# Nanobody substitutions against a Chryseolinea hemoglobin

A surface that mixes oily and aromatic side chains with polar groups poses a chemical trade-off: covering it displaces water, but any polar group buried along the way needs a new partner. A nanobody (VHH) faced this problem on helices and loops of a hemoglobin from Chryseolinea, whose sequence here may represent a single domain. All structures and binding outcomes below were predicted by computer, and none was measured.

Target sequence: MKVNVFSRIPMENKHAYEILAEVVPHMKERPGMYFHPVNFNNLRLYMEGFITGLAWGPGEEGNREISRWLGKKVQRGSNVIWTAHVLALANDDEQKAWDLLFHYLEEFLKEKGNPPSKE

Starting nanobody: QVQLQESGGGLVQAGGSLRLSCTASGRTSNINSMGWFRQAPGKEREFVATVIWYNGGTDYADSVKGRFTISRDNAKNTVYLQMNSLKPEDTAVYYCAALELDLDSPDPVKYYWGQGTQVTVSS

The two are predicted to dock like this:
């Protein structure tokens, strides 16, 4: 039986975060099973669309939540979606942006799944 | 439920060729991609090739690029792996894999695996 890592997240959004936590590591290792051609632009568009398509509750949408989180994380607000913000943080270097995209997305999901206040 | 059935494995001399096939059956309407992985004794399962069902896009592990070709027959729900210029290092059990995505399902991401087919390349 799988332990529910997101037990403290409101029920209406719990399933979406569980899907992301399962898919993101697989997509990082095997992007060609999800989209083609494999490049940063297709990664960002696919990831944005995948997150948008998940079942979010009223007033919450995953791309918006990640964008808000990233602005706080890097101590700089941004009016652009988190994937564009990542590319800017990488100085438009698409390989660095690829690595940063997964780095921040994985960190976001870890913080959502196991908030520090549980200790 | 999706069932995967591999065929085409066998023994071949180095430099030879084999063609693997894998047919998906059951509820196949939500298959996103199909592909091949392989596992040699004592090693981890490794990616070989994949094809995206909706557009035919392909991806390959560096170790097989130029030697292996994946193709699909959507009408038969079948993928093929044409393996040319085989090396002893290609010796492994080859597993067919399918990724099912159904975002309206309570379990929207599923991975299916075949039972595997042995490929042995003798030197």
């Amino acid at each position: 039986m799988k332990v529910n890592v997101f037990s403290r997240i409101p029920m209406e959004n719990k399933h979406a975060y569980e899907i992301l936590a399962e898919v993101v590591p697989h997509m990082k290792e095997r992007p060609g099973m999800y989209f083609h051609p494999v490049n940063f632009n297709n990664l960002r568009l696919y990831m944005e669309g995948f997150i948008t398509g998940l079942a979010w509750g009223p007033g919450e949408e995953g791309n918006r939540e990640i964008s808000r989180w990233l602005g706080k994380k890097v101590q700089r607000g941004s009016n652009v979606i988190w994937t564009a913000h990542v590319l800017a943080l990488a100085n438009d270097d698409e390989q660095k942006a690829w690595d940063l995209l997964f780095h921040y997305l994985e960190e976001f999901l870890k913080e959502k799944g196991n908030p520090p206040s549980k200790e | 439920q999706v069932q995967l059935q591999e065929s085409g494995g066998g023994l071949v001399q180095a430099g030879g060729s084999l063609r693997l096939s894998c047919t998906a059956s059951g509820r196949t309407s939500n298959i996103n991609s199909m592909g091949w992985f392989r596992q040699a004794p004592g090693k981890e399962r490794e990616f070989v090739a994949t094809v995206i069902w909706y557009n035919g896009g392909t991806d390959y592990a560096d170790s097989v690029k130029g030697r292996f070709t994946i193709s699909r027959d959507n009408a038969k729900n079948t993928v093929y792996l044409q393996m040319n210029s085989l090396k002893p290092e290609d010796t492994a059990v080859y597993y067919c894999a399918a990724l099912e995505l159904d975002l309206d399902s309570p379990d929207p991401v599923k991975y299916y695996w075949g039972q595997g087919t042995q490929v042995t390349v003798s030197s």

Residues are numbered sequentially along each chain, not by an antibody scheme. A script chose the nanobody substitutions, and each candidate was built on and compared with the current lead, the best design up to that point.

## Leu103 to Ser

Leu103, in CDR3, rested against the target's Phe50. With serine there, predicted affinity decreased. The candidate could not be placed reliably on the target, and a small hydroxyl side chain was probably a poor replacement for leucine beside an aromatic ring.

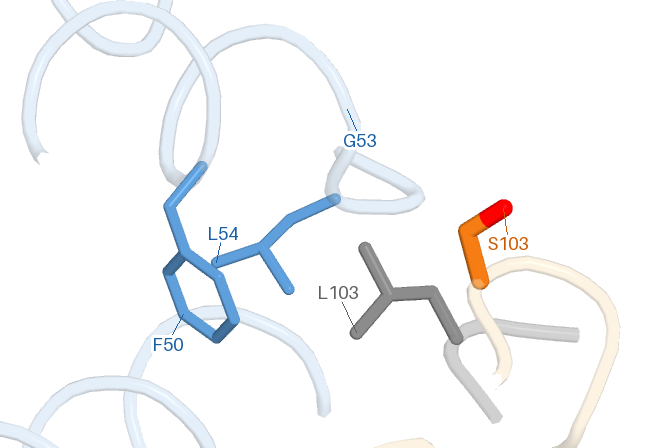
Leu103 to Ser near the target's Phe50, Gly53 and Leu54, with the old side chain gray, the new one orange and target residues blue. These views use one predicted model apiece and draw its polar contacts as dashes; the description keeps to bonds found in a majority of the models.

## Ser33 to Pro and Ile52 to Thr

Ser33 in CDR1 touched the target's Met33 and hydrogen-bonded to its backbone, while Ile52 in CDR2 lay against Met33, Tyr34 and Phe35. Predicted affinity was far lower for the pair, and the binding geometry was uncertain. Proline cannot donate a hydrogen bond and threonine offers less nonpolar surface than isoleucine, so either could have been responsible.

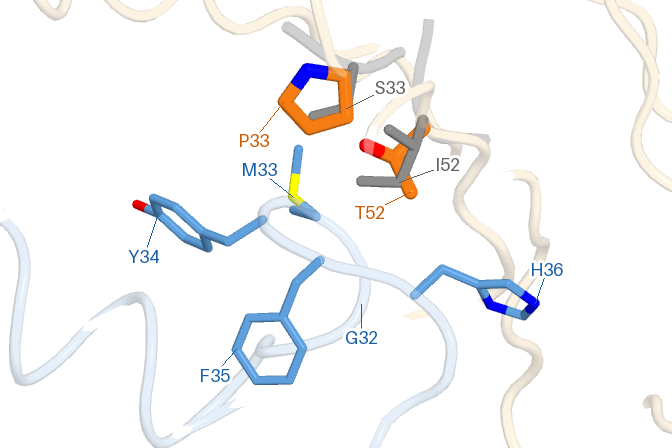
Ser33 to Pro and Ile52 to Thr, laid onto the earlier pose beside target residues Gly32 through His36.

## Asn32 to Gly and Gly57 to Ala

The nanobody's Asn32 (CDR1) hydrogen-bonded to the backbone of the target's Met33, and Gly57 (CDR2) only grazed the target's His36. Together the substitutions sharply decreased predicted affinity, leaving no dependable pose. A lost hydrogen bond or altered flexibility in either loop might explain this.

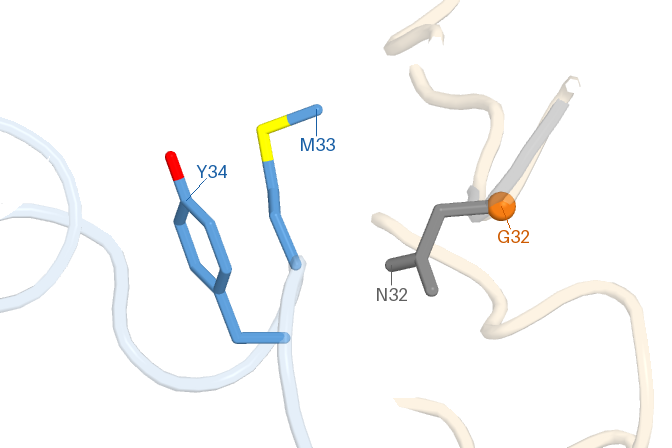
Asn32 to Gly, laid onto the earlier pose near the target's Met33 and Tyr34.

## Tyr111 to His

Tyr111 in CDR3 leaned on the target's His26 and hydrogen-bonded to both His26 and Tyr34. Histidine gave a much lower predicted affinity. Its contacts could not be assigned with confidence, but the shorter side chain may have lacked tyrosine's reach.

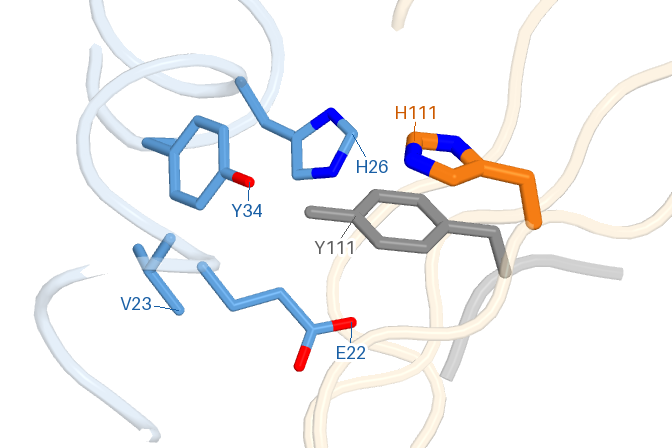
Tyr111 to His with the target's Glu22, Val23, His26 and Tyr34.

## Ser33 to Thr and Tyr54 to Phe

Ser33 held its hydrogen bond to the target's Met33 backbone, whereas Tyr54 in CDR2 just brushed the target's Tyr34. Predicted affinity decreased, and the candidate's placement was unclear. Threonine's added methyl group might have crowded Met33, although its effect could not be separated from the loss of the tyrosine hydroxyl.

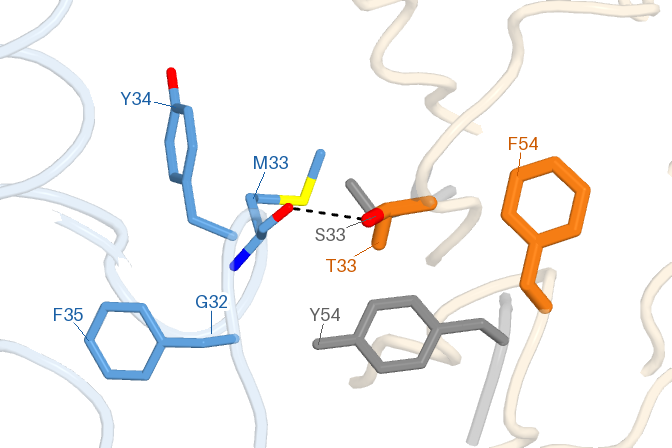
Ser33 to Thr and Tyr54 to Phe beside the target's Gly32, Met33, Tyr34 and Phe35.

## Trp53 to Val

Trp53 in CDR2 had no consistent contact with the target. Predicted affinity was essentially unchanged with valine, and the current lead stayed. Valine made no lasting contact either, which suggested that the large ring contributed little. Elsewhere, Tyr111 lost its hydrogen bond to the target's His26 at no evident cost.

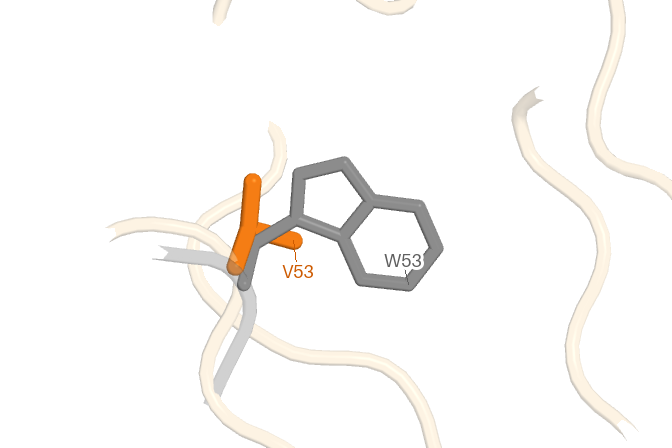
Trp53 to Val, with no target residue close enough to be drawn.

## Leu103 to Asn

This substitution put an amide in place of the leucine that met the target's Phe50. Predicted affinity was lower, and no trustworthy pose emerged. Asparagine is close to leucine in size, so this result and the serine one pointed to a need for nonpolar character here.

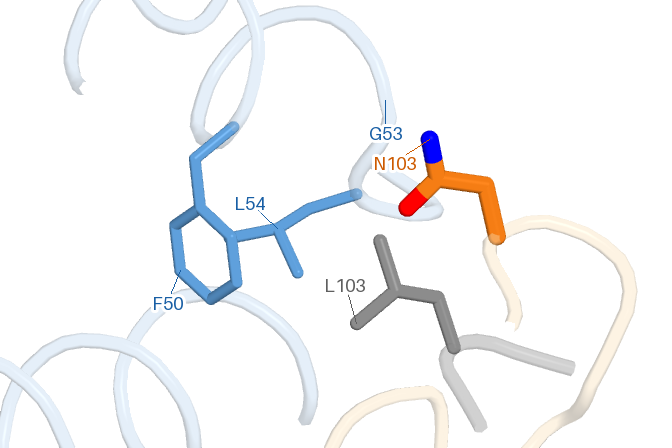
Leu103 to Asn near the target's Phe50, Gly53 and Leu54.

## Tyr111 to Lys

Lysine replaced the tyrosine that hydrogen-bonded to the target's His26 and Tyr34. Predicted affinity remained about the same, and the substitution was not kept. Lys111 lay along His26 without either hydrogen bond. Given the histidine result, a side chain long enough to cover His26 seemed to matter more than aromaticity or those bonds.

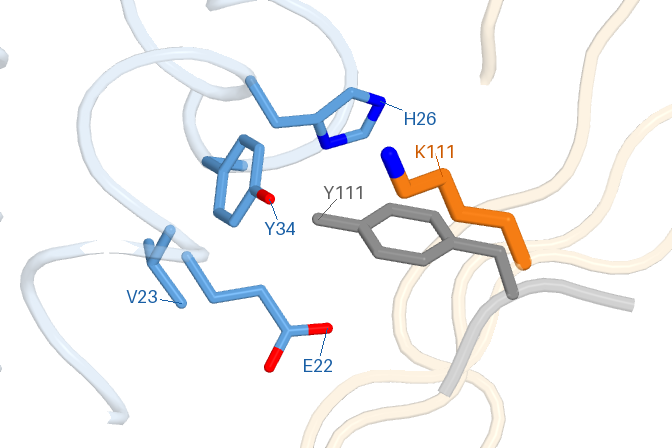
Tyr111 to Lys with the target's Glu22, Val23, His26 and Tyr34.

## Asp104 to Arg and Pro106 to Thr

In CDR3, Asp104 had no persistent target partner, and Pro106 made a backbone hydrogen bond to the target's His15. Predicted affinity increased, and this candidate became the current lead.

Arg104 lightly touched the target's Asn13, and the backbone of Thr106 bonded to the target's Lys14. The nanobody's Thr50 lost contact with the target's Gly32. Reversing a charge or releasing proline's constraint could have helped the loop settle, but this pair alone could not show which.

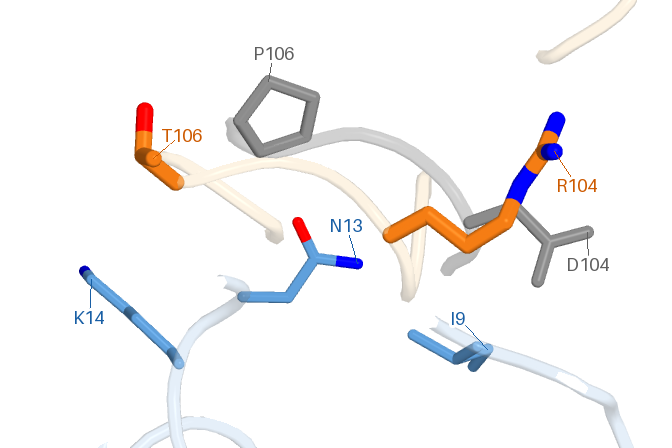
Asp104 to Arg and Pro106 to Thr near the target's Ile9, Asn13 and Lys14, with the old binder laid onto the new pose.

## Arg104 to Asp

Arg104, in marginal contact with the target's Asn13, was returned to aspartate while Thr106 stayed. The reversal lowered predicted affinity.

Asp104 found no regular partner. Thr106 lost its bond to the target's Lys14, and the nanobody's Asp59 and Leu99 lost contact with the target's Gly32 and His26, respectively. Arginine therefore contributed when Thr106 was present, perhaps through charge or loop shape, since its own faint contact explained little.

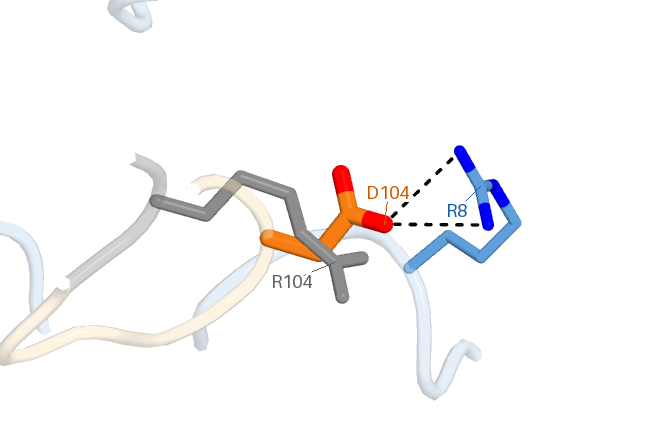
Arg104 to Asp near the target's Arg8, with the old binder laid onto the new pose.

## Leu99 to Gly

Leu99 in CDR3 sat against the target's His26, Met33 and Tyr34. Without its side chain, predicted affinity decreased steeply and the complex had no well-defined arrangement. Glycine probably left a gap among those residues and may also have loosened the loop.

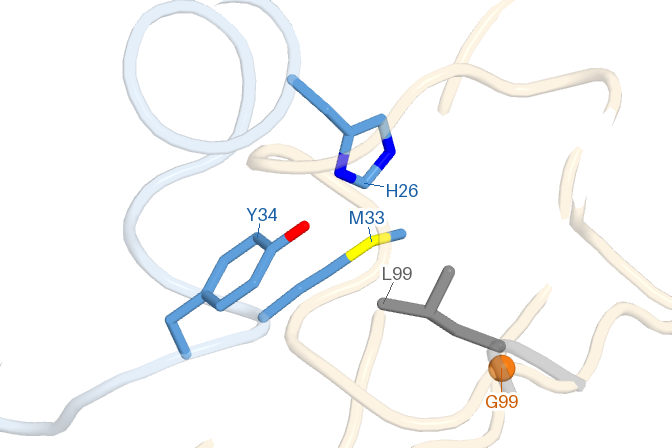
Leu99 to Gly, laid onto the earlier pose with the target's His26, Met33 and Tyr34.

## Leu101 to Ile

Leu101, also in CDR3, contacted the target's Tyr34. Its isomer gave a higher predicted affinity and was carried forward in the current lead.

Ile101 still met Tyr34, but the pose shifted. The nanobody's Leu103 gained contact with the target's Gly53, and Val109 with Phe50. Meanwhile Asp59 left the target's Gly32, Leu99 left His26, and Thr106 lost its bond to Lys14. Branching nearer the backbone may have seated CDR3 better against the helix bearing Phe50.

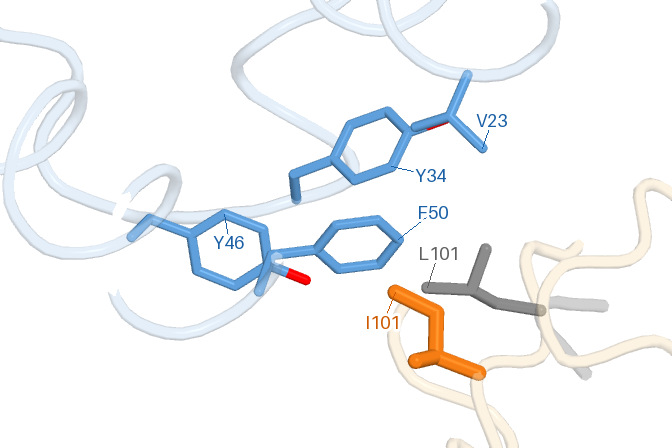
Leu101 to Ile among the target's Val23, Tyr34, Tyr46 and Phe50.

## Ile52 to Asn

Ile52 covered the target's Met33, Tyr34 and Phe35. Predicted affinity was much lower with asparagine, which only skimmed Tyr34, Phe35 and His36. The amide was probably unable to replace close hydrocarbon contact with this nonpolar stretch.

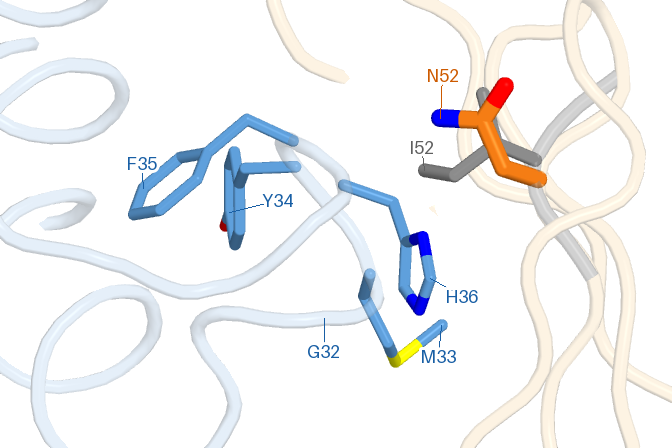
Ile52 to Asn beside target residues Gly32 through His36.

## Ser33 to Thr

Ser33, which touched the target's Met33 and bonded to its backbone, was now changed to threonine alone. A large decrease in predicted affinity followed. Thr33 kept both interactions, but the nanobody's Ile52 lost contact with Met33. The extra methyl group may have disturbed the fit of its neighbors around the methionine.

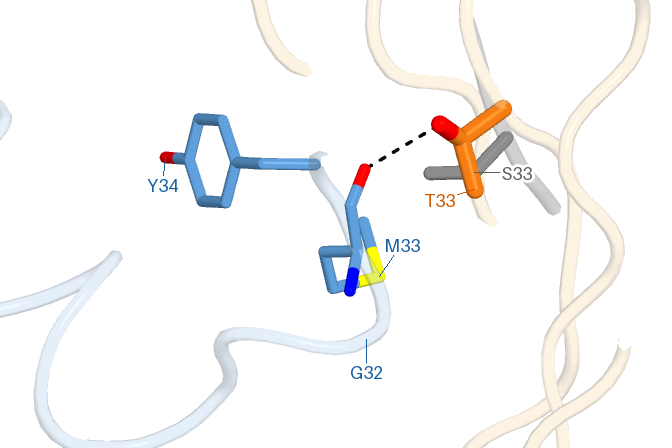
Ser33 to Thr with the target's Gly32, Met33 and Tyr34.

## Ser33 to Glu

Glutamate replaced the same serine next to the target's Met33. Predicted affinity was far lower, and the pose could not be determined with confidence. Along with the proline and threonine candidates, this suggested little room for anything larger than serine, with burial of a charge a possible added cost.

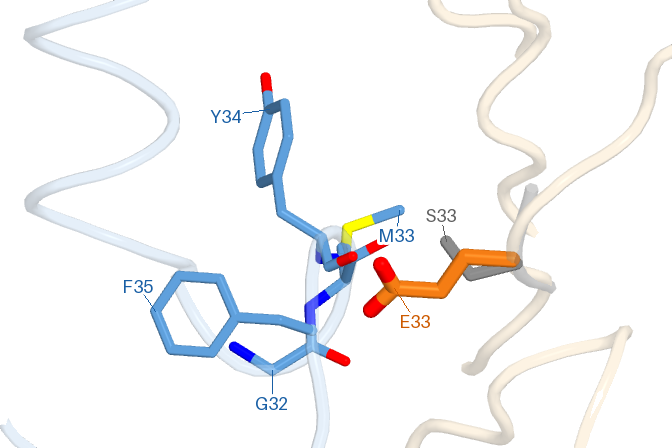
Ser33 to Glu, laid onto the earlier pose near the target's Gly32, Met33, Tyr34 and Phe35.

## Ile101 to Thr

Ile101 rested on the target's Tyr34. Threonine decreased predicted affinity, giving up that contact and only glancing the target's Tyr46. Both residues branch near the backbone, so branching alone was apparently insufficient without isoleucine's nonpolar bulk.

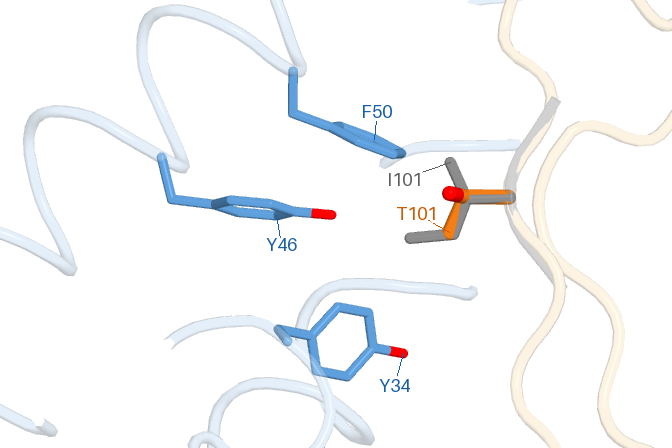
Ile101 to Thr among the target's Tyr34, Tyr46 and Phe50.

## Ile101 to Leu and Tyr111 to Asp

In the current lead, Ile101 touched the target's Tyr34, while Tyr111 hydrogen-bonded to Tyr34 and lay against His26. Predicted affinity for the double substitution was much lower.

Leu101 retained the Tyr34 contact. Asp111 touched and hydrogen-bonded to His26 and formed a salt bridge with the target's Arg30. However, the pose moved, and the nanobody's Phe47, Ile52 and Leu103 lost contact with the target's Arg30, Met33 and Gly53, respectively. Leu99 regained His26, while the nanobody's Asp107 came close to the like-charged Glu22 of the target.

The salt bridge seemingly did not offset the lost packing and possible repulsion. Because the candidate also undid the favorable isoleucine, aspartate's share of the decrease was unknown.

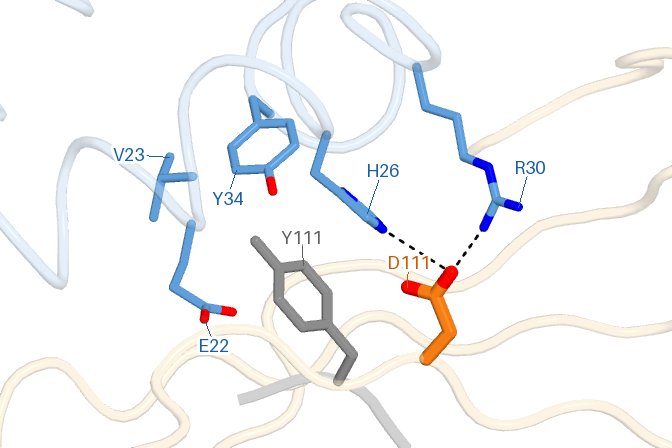
Tyr111 to Asp with the target's Glu22, Val23, His26, Arg30 and Tyr34.

## Leu99 to Phe

Leu99 now contacted the target's Met33 and Tyr34. Phenylalanine increased predicted affinity and entered the current lead. Its ring kept both contacts and also reached the target's His26, although framework residue Phe37 of the nanobody lost touch with Met33. The larger side chain probably filled this space more completely, consistent with the loss seen for glycine.

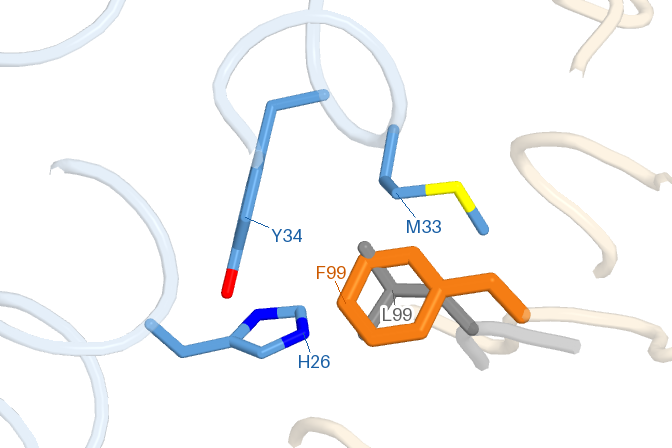
Leu99 to Phe with the target's His26, Met33 and Tyr34.

## The resulting design

The best design carried Leu99 to Phe, Leu101 to Ile, Asp104 to Arg and Pro106 to Thr, all in CDR3. Its predicted affinity was far higher than that of the starting nanobody, and its modelled interface was moderately confident.

Final nanobody: QVQLQESGGGLVQAGGSLRLSCTASGRTSNINSMGWFRQAPGKEREFVATVIWYNGGTDYADSVKGRFTISRDNAKNTVYLQMNSLKPEDTAVYYCAAFEIDLRSTDPVKYYWGQGTQVTVSS

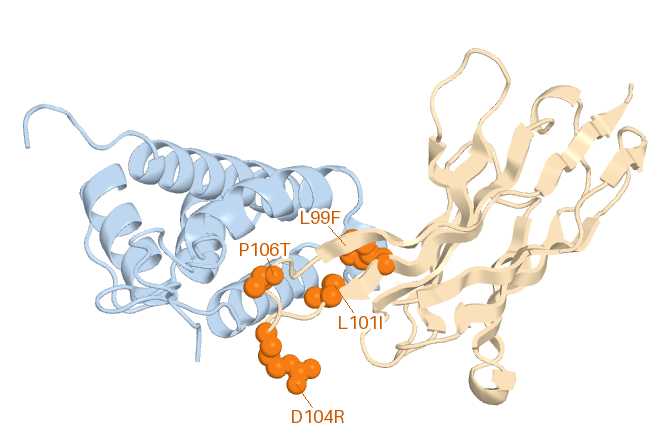
The whole final complex, with the target pale blue, the nanobody pale orange and side chains that differ from the start shown as orange spheres.

## What the predictions favored

The interface centered on the target's Met33 and Tyr34. The predictions favored the nanobody's Asn32 and small Ser33 for hydrogen bonding to the backbone there, though Asn32 was never varied alone. Around them, they favored nonpolar side chains: isoleucine at 52 against Tyr34 and Phe35, phenylalanine at 99 across His26, Met33 and Tyr34, and isoleucine at 101 against Tyr34.

Further out, leucine suited position 103 beside the target's Phe50, and a long side chain, tyrosine or lysine, suited 111 beside His26. Arginine was preferred to aspartate at 104 alongside Thr106, while position 53 tolerated a much smaller residue. The nanobody's Phe47, Thr50, Thr58, Pro108 and Val109 also contacted the target but were not varied.

The predictions argued against polar replacements at 52, 101 and 103, added bulk at 33, glycine at 99 and histidine at 111. Overall, they favored close nonpolar fit, and a retained hydrogen bond or new salt bridge did not preserve predicted affinity when neighboring packing was lost.